User: How can a helical minibinder grip a site where greasy leucines and a tryptophan lie beside acidic side chains and exposed loop backbone? The target is the UPF0102 protein SE15_06040 from Anaerolineae.

Target sequence: MKNYNHSLGSWGERLAAAYLAERGFEILERNFYTPYGELDLVIRRANEMVFVEVKTRSSEMFGWPELALTPKKRAHLLNAALYYLEQHPEFEGDWRIDVIAIRRVIGKKSPELLWIENVLA

Starting binder: STARLLRRVDRLLRSARRRDYPSVLVQIVNIVQRVIREFRRDPEEVREFIRRVRRRLREVFAPLAREGGDAELAEQLPAADRLLSAYEALFR

Reply: It has to cover the nonpolar surface while giving polar groups partners. Initially, binder helix 2 lies against target Leu78, Trp95 and Leu120, while helix 4 follows the target helix from Ala75 to Glu86 and reaches the loop at Pro89. All structures and outcomes here are computed, and none is backed by experiment. Each mutant is made from, and compared with, the best binder so far: the incumbent.

User: What does Leu90Arg do, at the end of binder helix 4?

Reply: It is predicted to strengthen binding greatly and becomes the incumbent. Leucine only rests against target Pro89. Arginine hydrogen-bonds to that proline's backbone and forms a salt bridge with target Glu92. A long side chain with a polar tip probably suits this acidic loop better.

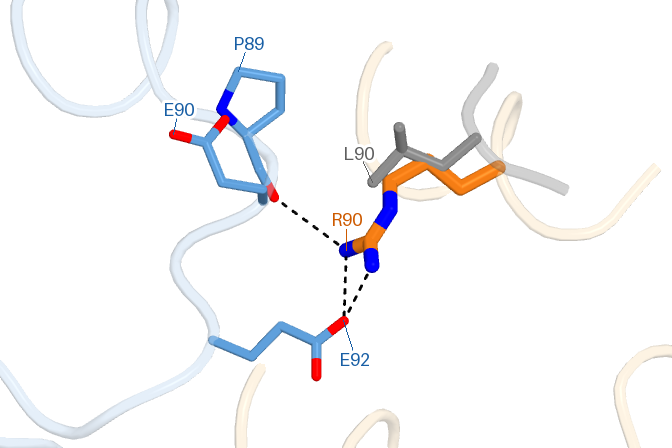
Leu90Arg beside target Pro89, Glu90 and Glu92, with the old side chain gray, the new one orange and target residues blue. Each close-up shows one of several predicted models, with close polar atoms joined by dashes; the text follows the consensus of the predictions, so the two can differ.

User: And Pro22Val with Gln33Ser, both in helix 2?

Reply: The pair is predicted to be helpful and is kept. Valine extends proline's contact with target Leu78 to Ala75 and Leu120. Serine gives up glutamine's hydrogen bond to target Trp95 and only grazes the nearby loop. Neither mutation can be credited alone.

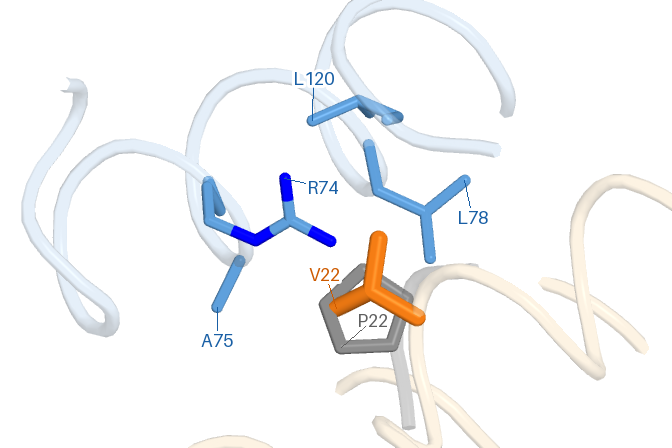
Pro22Val with target Arg74, Ala75, Leu78 and Leu120.

User: What about Glu72Leu, Ala79Val and Leu83Val along helix 4?

Reply: This mutant outperforms the incumbent in silico and replaces it. Leu72 keeps glutamate's contact with target Ala75. Val79 adds target Tyr36 and Asn79 to alanine's contact with Leu82, and Val83 trades target Leu85 for Leu82. Together they may fit more snugly against the target helix.

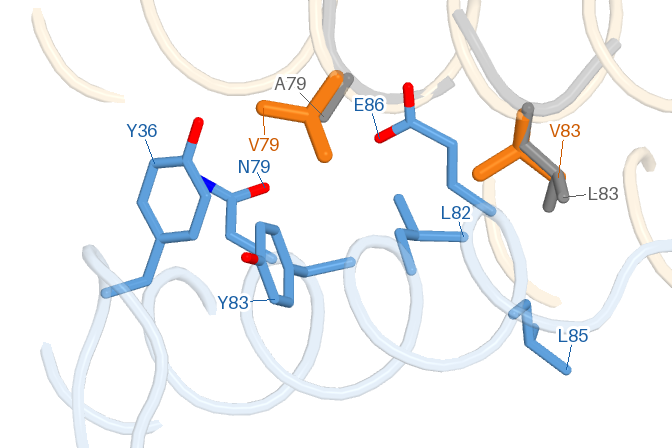
Ala79Val and Leu83Val near target Tyr36, Asn79, Leu82, Leu85 and Glu86.

User: How does Arg40Met, in the loop after helix 2, fare with Val83Ile?

Reply: The predicted effect is strongly negative, so both are dropped. No reliable bound arrangement emerges. Methionine cannot reproduce arginine's salt bridge to target Glu92, and isoleucine adds bulk beside target Leu82 and Glu86, but either explanation is conjecture.

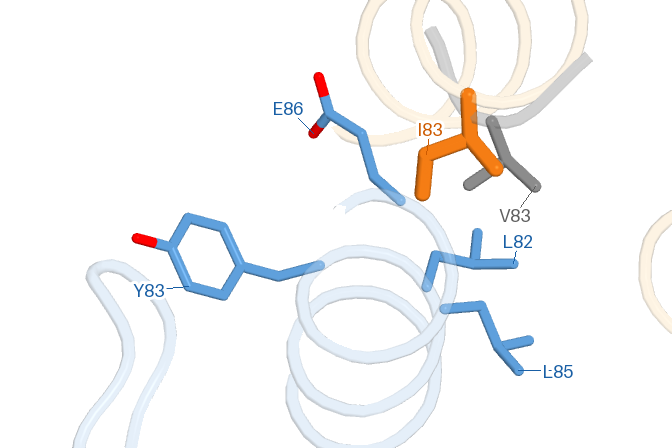
Val83Ile laid onto the incumbent's pose, near target Leu82, Tyr83, Leu85 and Glu86.

User: What happens with Glu75Gln in helix 4?

Reply: It is predicted to be harmless, without gain, and the incumbent stays. Glutamine still lies against target Tyr36 and adds a hydrogen bond to target Asn79, while binder Asn30 loses one to target Trp95. The negative charge seems dispensable.

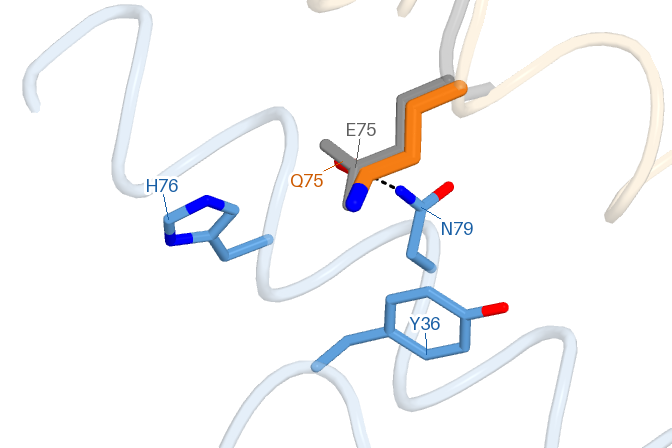
Glu75Gln with target Tyr36, His76 and Asn79.

User: And Ser33Asn together with Arg82Phe, in helix 4?

Reply: They are predicted to weaken binding sharply and are discarded. Asparagine gains a hydrogen bond to the backbone of target Gly93. Phenylalanine still touches target Glu86, but loses arginine's salt bridge to it and hydrogen bond to target Tyr36. Leaving those polar groups unpartnered is a plausible cause, though it isn't isolated.

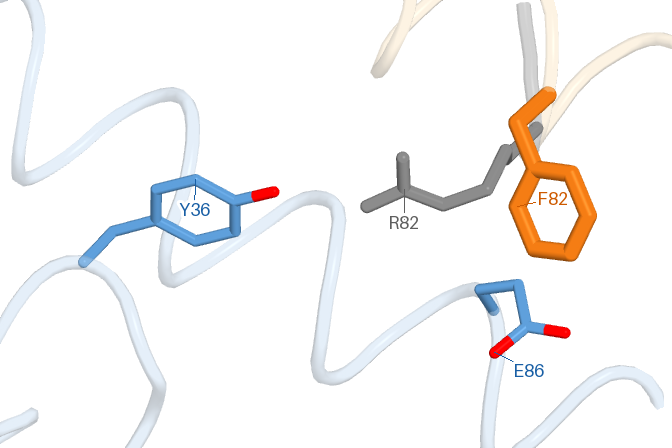
Arg82Phe beside target Tyr36 and Glu86.

User: What of Val29Ser and Arg37Lys in helix 2, plus Arg90Asn?

Reply: The combination underperforms severely in silico and is set aside. Its placement is too uncertain to assign contacts. In the incumbent, Val29 covers target Leu82 and Trp95, Arg37 pairs with target Asp94, and Arg90 with target Glu92. Lost nonpolar surface, reach or charge could each matter.

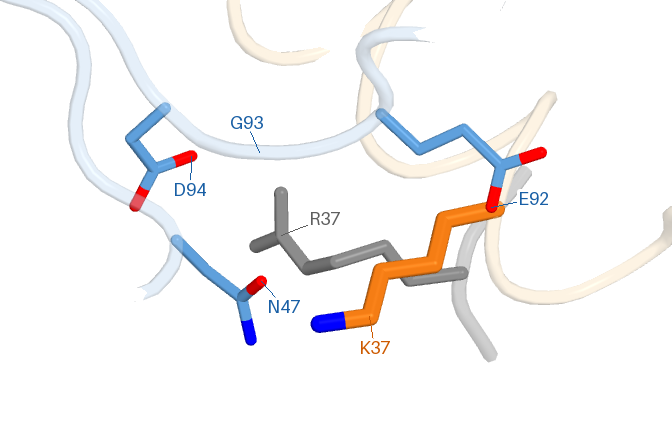
Arg37Lys near target Glu92, Gly93 and Asp94.

User: Suppose Val22Pro and Val83Leu restore the starting residues?

Reply: The predicted effect is neutral, leaving the incumbent in place. Proline only brushes target Arg74, Leu78 and Leu120, which valine contacts closely, while leucine adds target Leu85. Unless the effects cancel, neither valine is essential to the earlier gains.

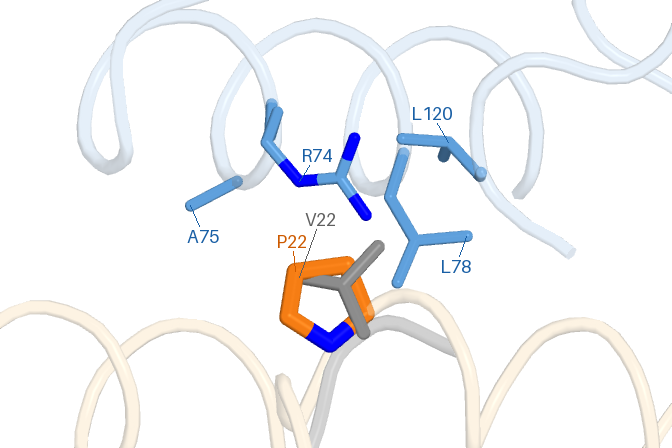
Val22Pro with target Arg74, Ala75, Leu78 and Leu120.

User: How about Arg40Lys with Val79Asp?

Reply: This pair is predicted to be harmful and is not kept. Lysine preserves the salt bridge to target Glu92. Aspartate hydrogen-bonds to target Tyr36, but puts a charge against target Leu82, which binder Val29 stops touching. Stripping water from that carboxylate may be costly, although lysine could contribute too.

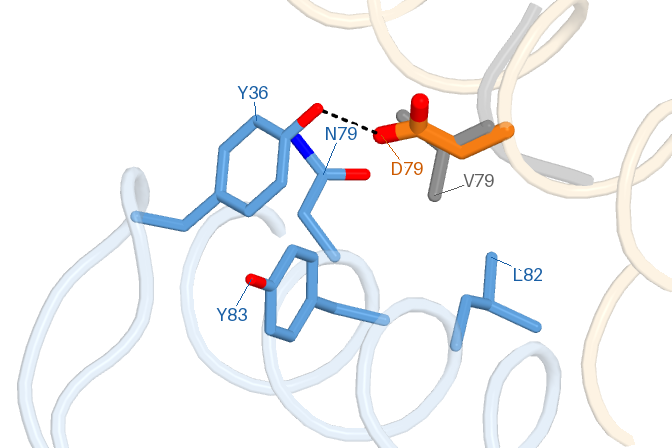
Val79Asp among target Tyr36, Asn79, Leu82 and Tyr83.

User: What does Arg90Tyr do?

Reply: Predicted binding is about the same, so arginine stays. Tyrosine lies against target Pro89 and Glu90, without the backbone hydrogen bond or the Glu92 salt bridge. That bridge therefore looks optional, with broad contact along the loop perhaps serving equally well.

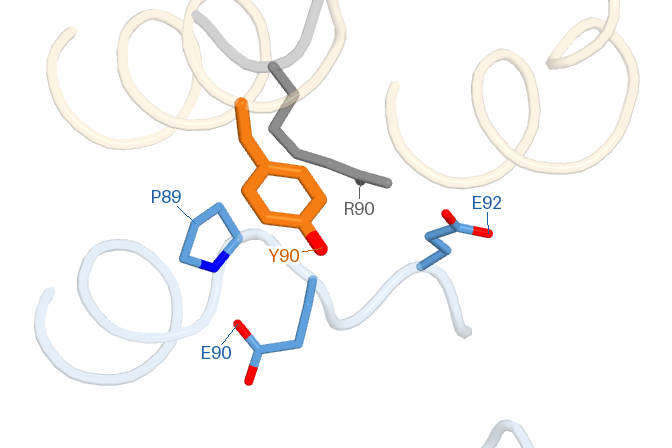
Arg90Tyr beside target Pro89, Glu90 and Glu92.

User: And Ser23Phe, Val26Met and Ile36Arg, all in helix 2?

Reply: Together they are predicted to be harmless but no help, and none is adopted. Phenylalanine keeps serine's contact with target Ala121, which methionine also reaches while still covering Trp95 and Leu120. Arg36 hydrogen-bonds to the target loop backbone and pairs with Glu92, but binder Arg90 loses its equivalent bonds. The arginines may simply be trading roles.

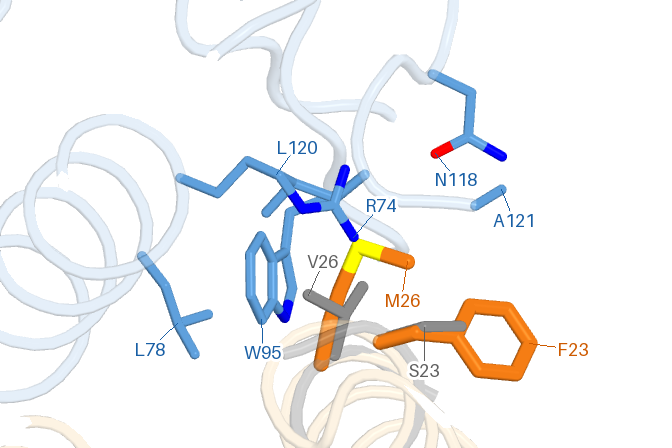
Val26Met and Ser23Phe near target Leu78, Trp95, Leu120 and Ala121.

User: What about Val79Thr?

Reply: It ties with the incumbent in silico, and valine remains. Threonine has a similar shape, keeps contact with target Leu82 and hydrogen-bonds to target Tyr36. Aspartate makes that bond too, so its charge becomes a likelier culprit than polarity as such.

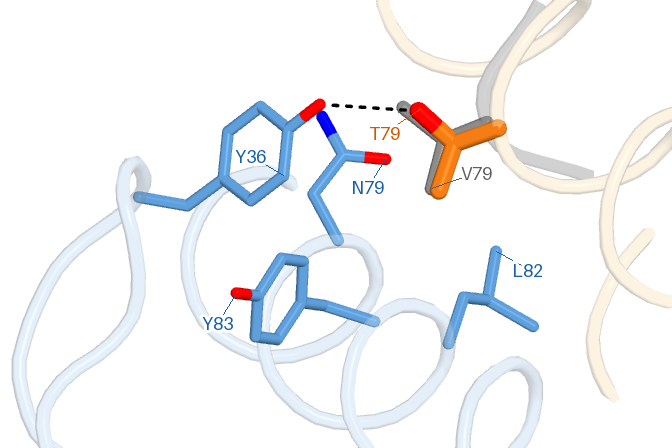
Val79Thr among target Tyr36, Asn79, Leu82 and Tyr83.

User: And Val22Ala?

Reply: The predicted effect is negligible, and the incumbent holds. Alanine keeps target Leu78 but loses Arg74 and Leu120, while binder Ser23 gains a hydrogen bond to the Leu120 backbone. Valine's extra reach appears unnecessary.

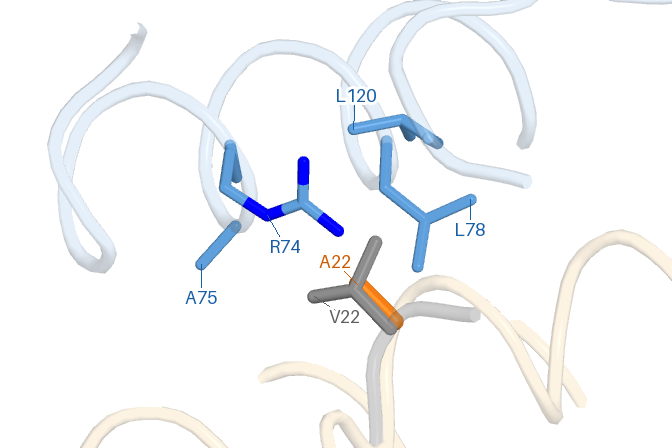
Val22Ala with target Arg74, Ala75, Leu78 and Leu120.

User: How does Ile36Gln fare with Gln76Met, in helix 4?

Reply: The pair is predicted to strengthen binding and becomes the incumbent. Gln36 lies against target Glu92, as isoleucine does. Met76 keeps target Ala75 and exchanges Asn79 for Leu78, while binder Ser33 now hydrogen-bonds to the backbone of target Glu92 and Gly93. Each new side chain plausibly matches its neighbors' polarity better, though their shares are unknown.

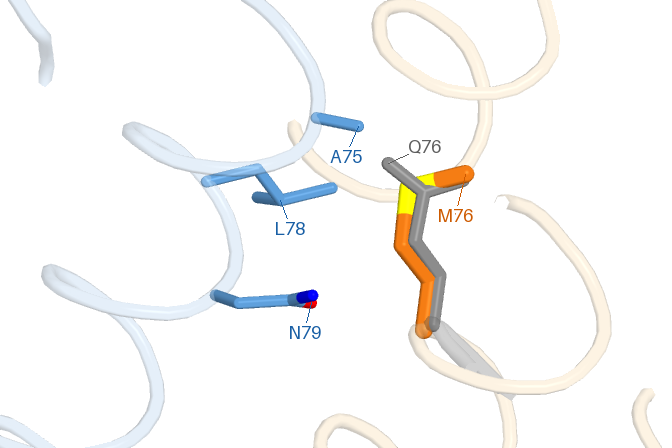
Gln76Met beside target Ala75, Leu78 and Asn79.

User: What about Met76Gln with Tyr87Arg, further along helix 4?

Reply: The predicted effect is negative and large, so neither is carried forward. Glutamine swaps target Leu78 back for Asn79. Arginine gives up tyrosine's contact with target Pro89 and makes only glancing ones, and binder Arg90 loses its salt bridge. Earlier incumbents tolerate Gln76, which casts suspicion on losing the ring without proving it.

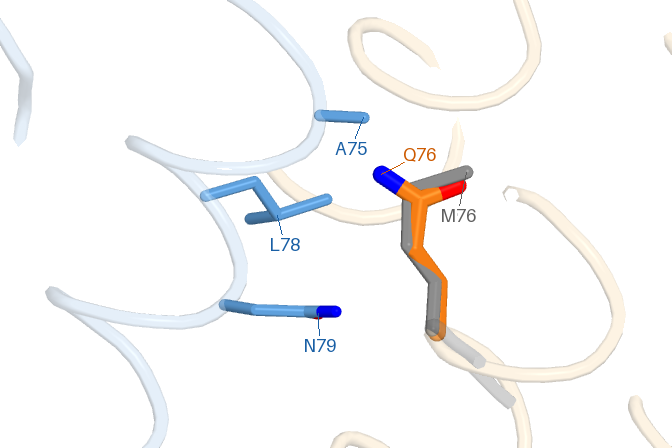
Met76Gln beside target Ala75, Leu78 and Asn79.

User: And Val22Ala on the present incumbent?

Reply: Again it is predicted to be harmless, with no benefit, and valine is retained. Alanine touches only target Leu78, giving up Arg74, Ala75 and Leu120, and binder Ser23 again bonds to the Leu120 backbone. Binder Ser33 loses its backbone hydrogen bonds without evident cost, so they seem inessential.

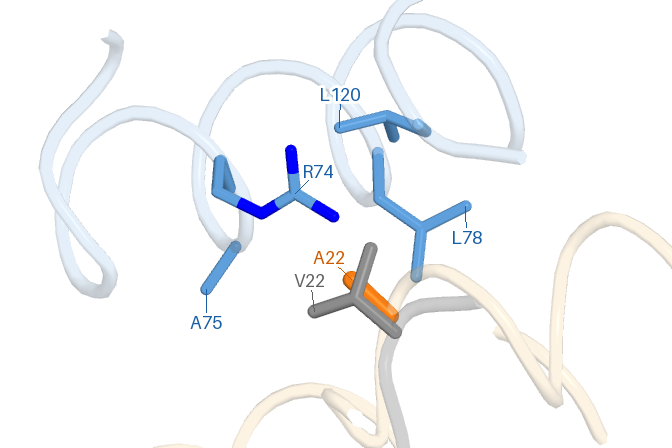
Val22Ala in the updated binder, with target Arg74, Ala75, Leu78 and Leu120.

User: Which design comes out best, and what does this target want?

Reply: The best carries Pro22Val, Gln33Ser, Ile36Gln, Glu72Leu, Gln76Met, Ala79Val, Leu83Val and Leu90Arg. It far outperforms the start in silico, with a confidently modelled interface.

Final binder: STARLLRRVDRLLRSARRRDYVSVLVQIVNIVSRVQREFRRDPEEVREFIRRVRRRLREVFAPLAREGGDALLAEMLPVADRVLSAYEARFR

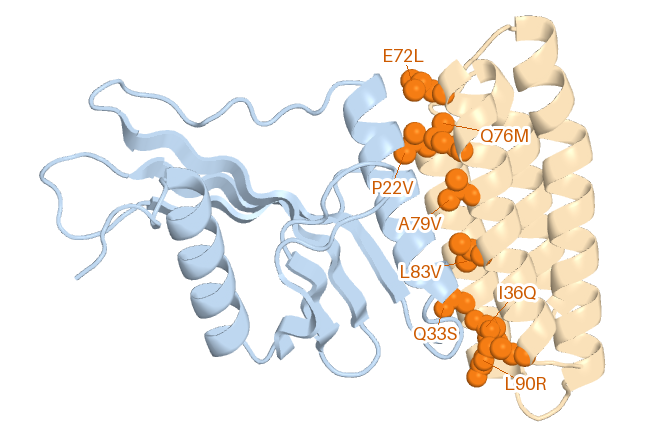
The whole final complex, with the target pale blue, the binder pale orange and side chains that differ from the start as orange spheres.

The predictions favor a nonpolar center, with binder Leu25, Val26, Val29 and Met76 covering target Leu78, Leu82, Trp95 and Leu120. Binder position 79 suits a small uncharged residue, valine or threonine, and position 83 accepts valine or leucine.

Around that center, they favor arginines at binder positions 37, 40 and 82, facing the target's acidic loop and Glu86, and Tyr87 against target Pro89, though the evidence comes from combined mutations. The clearest single gain is at binder position 90, where arginine beats leucine and tyrosine does about as well as arginine. Binder positions 22 and 75 tolerate the substitutions tried.

The predictions argue, with that same caveat about combinations, against a carboxylate at binder position 79, serine at 29, losing the ring at 87, or nonpolar replacements for Arg40 and Arg82.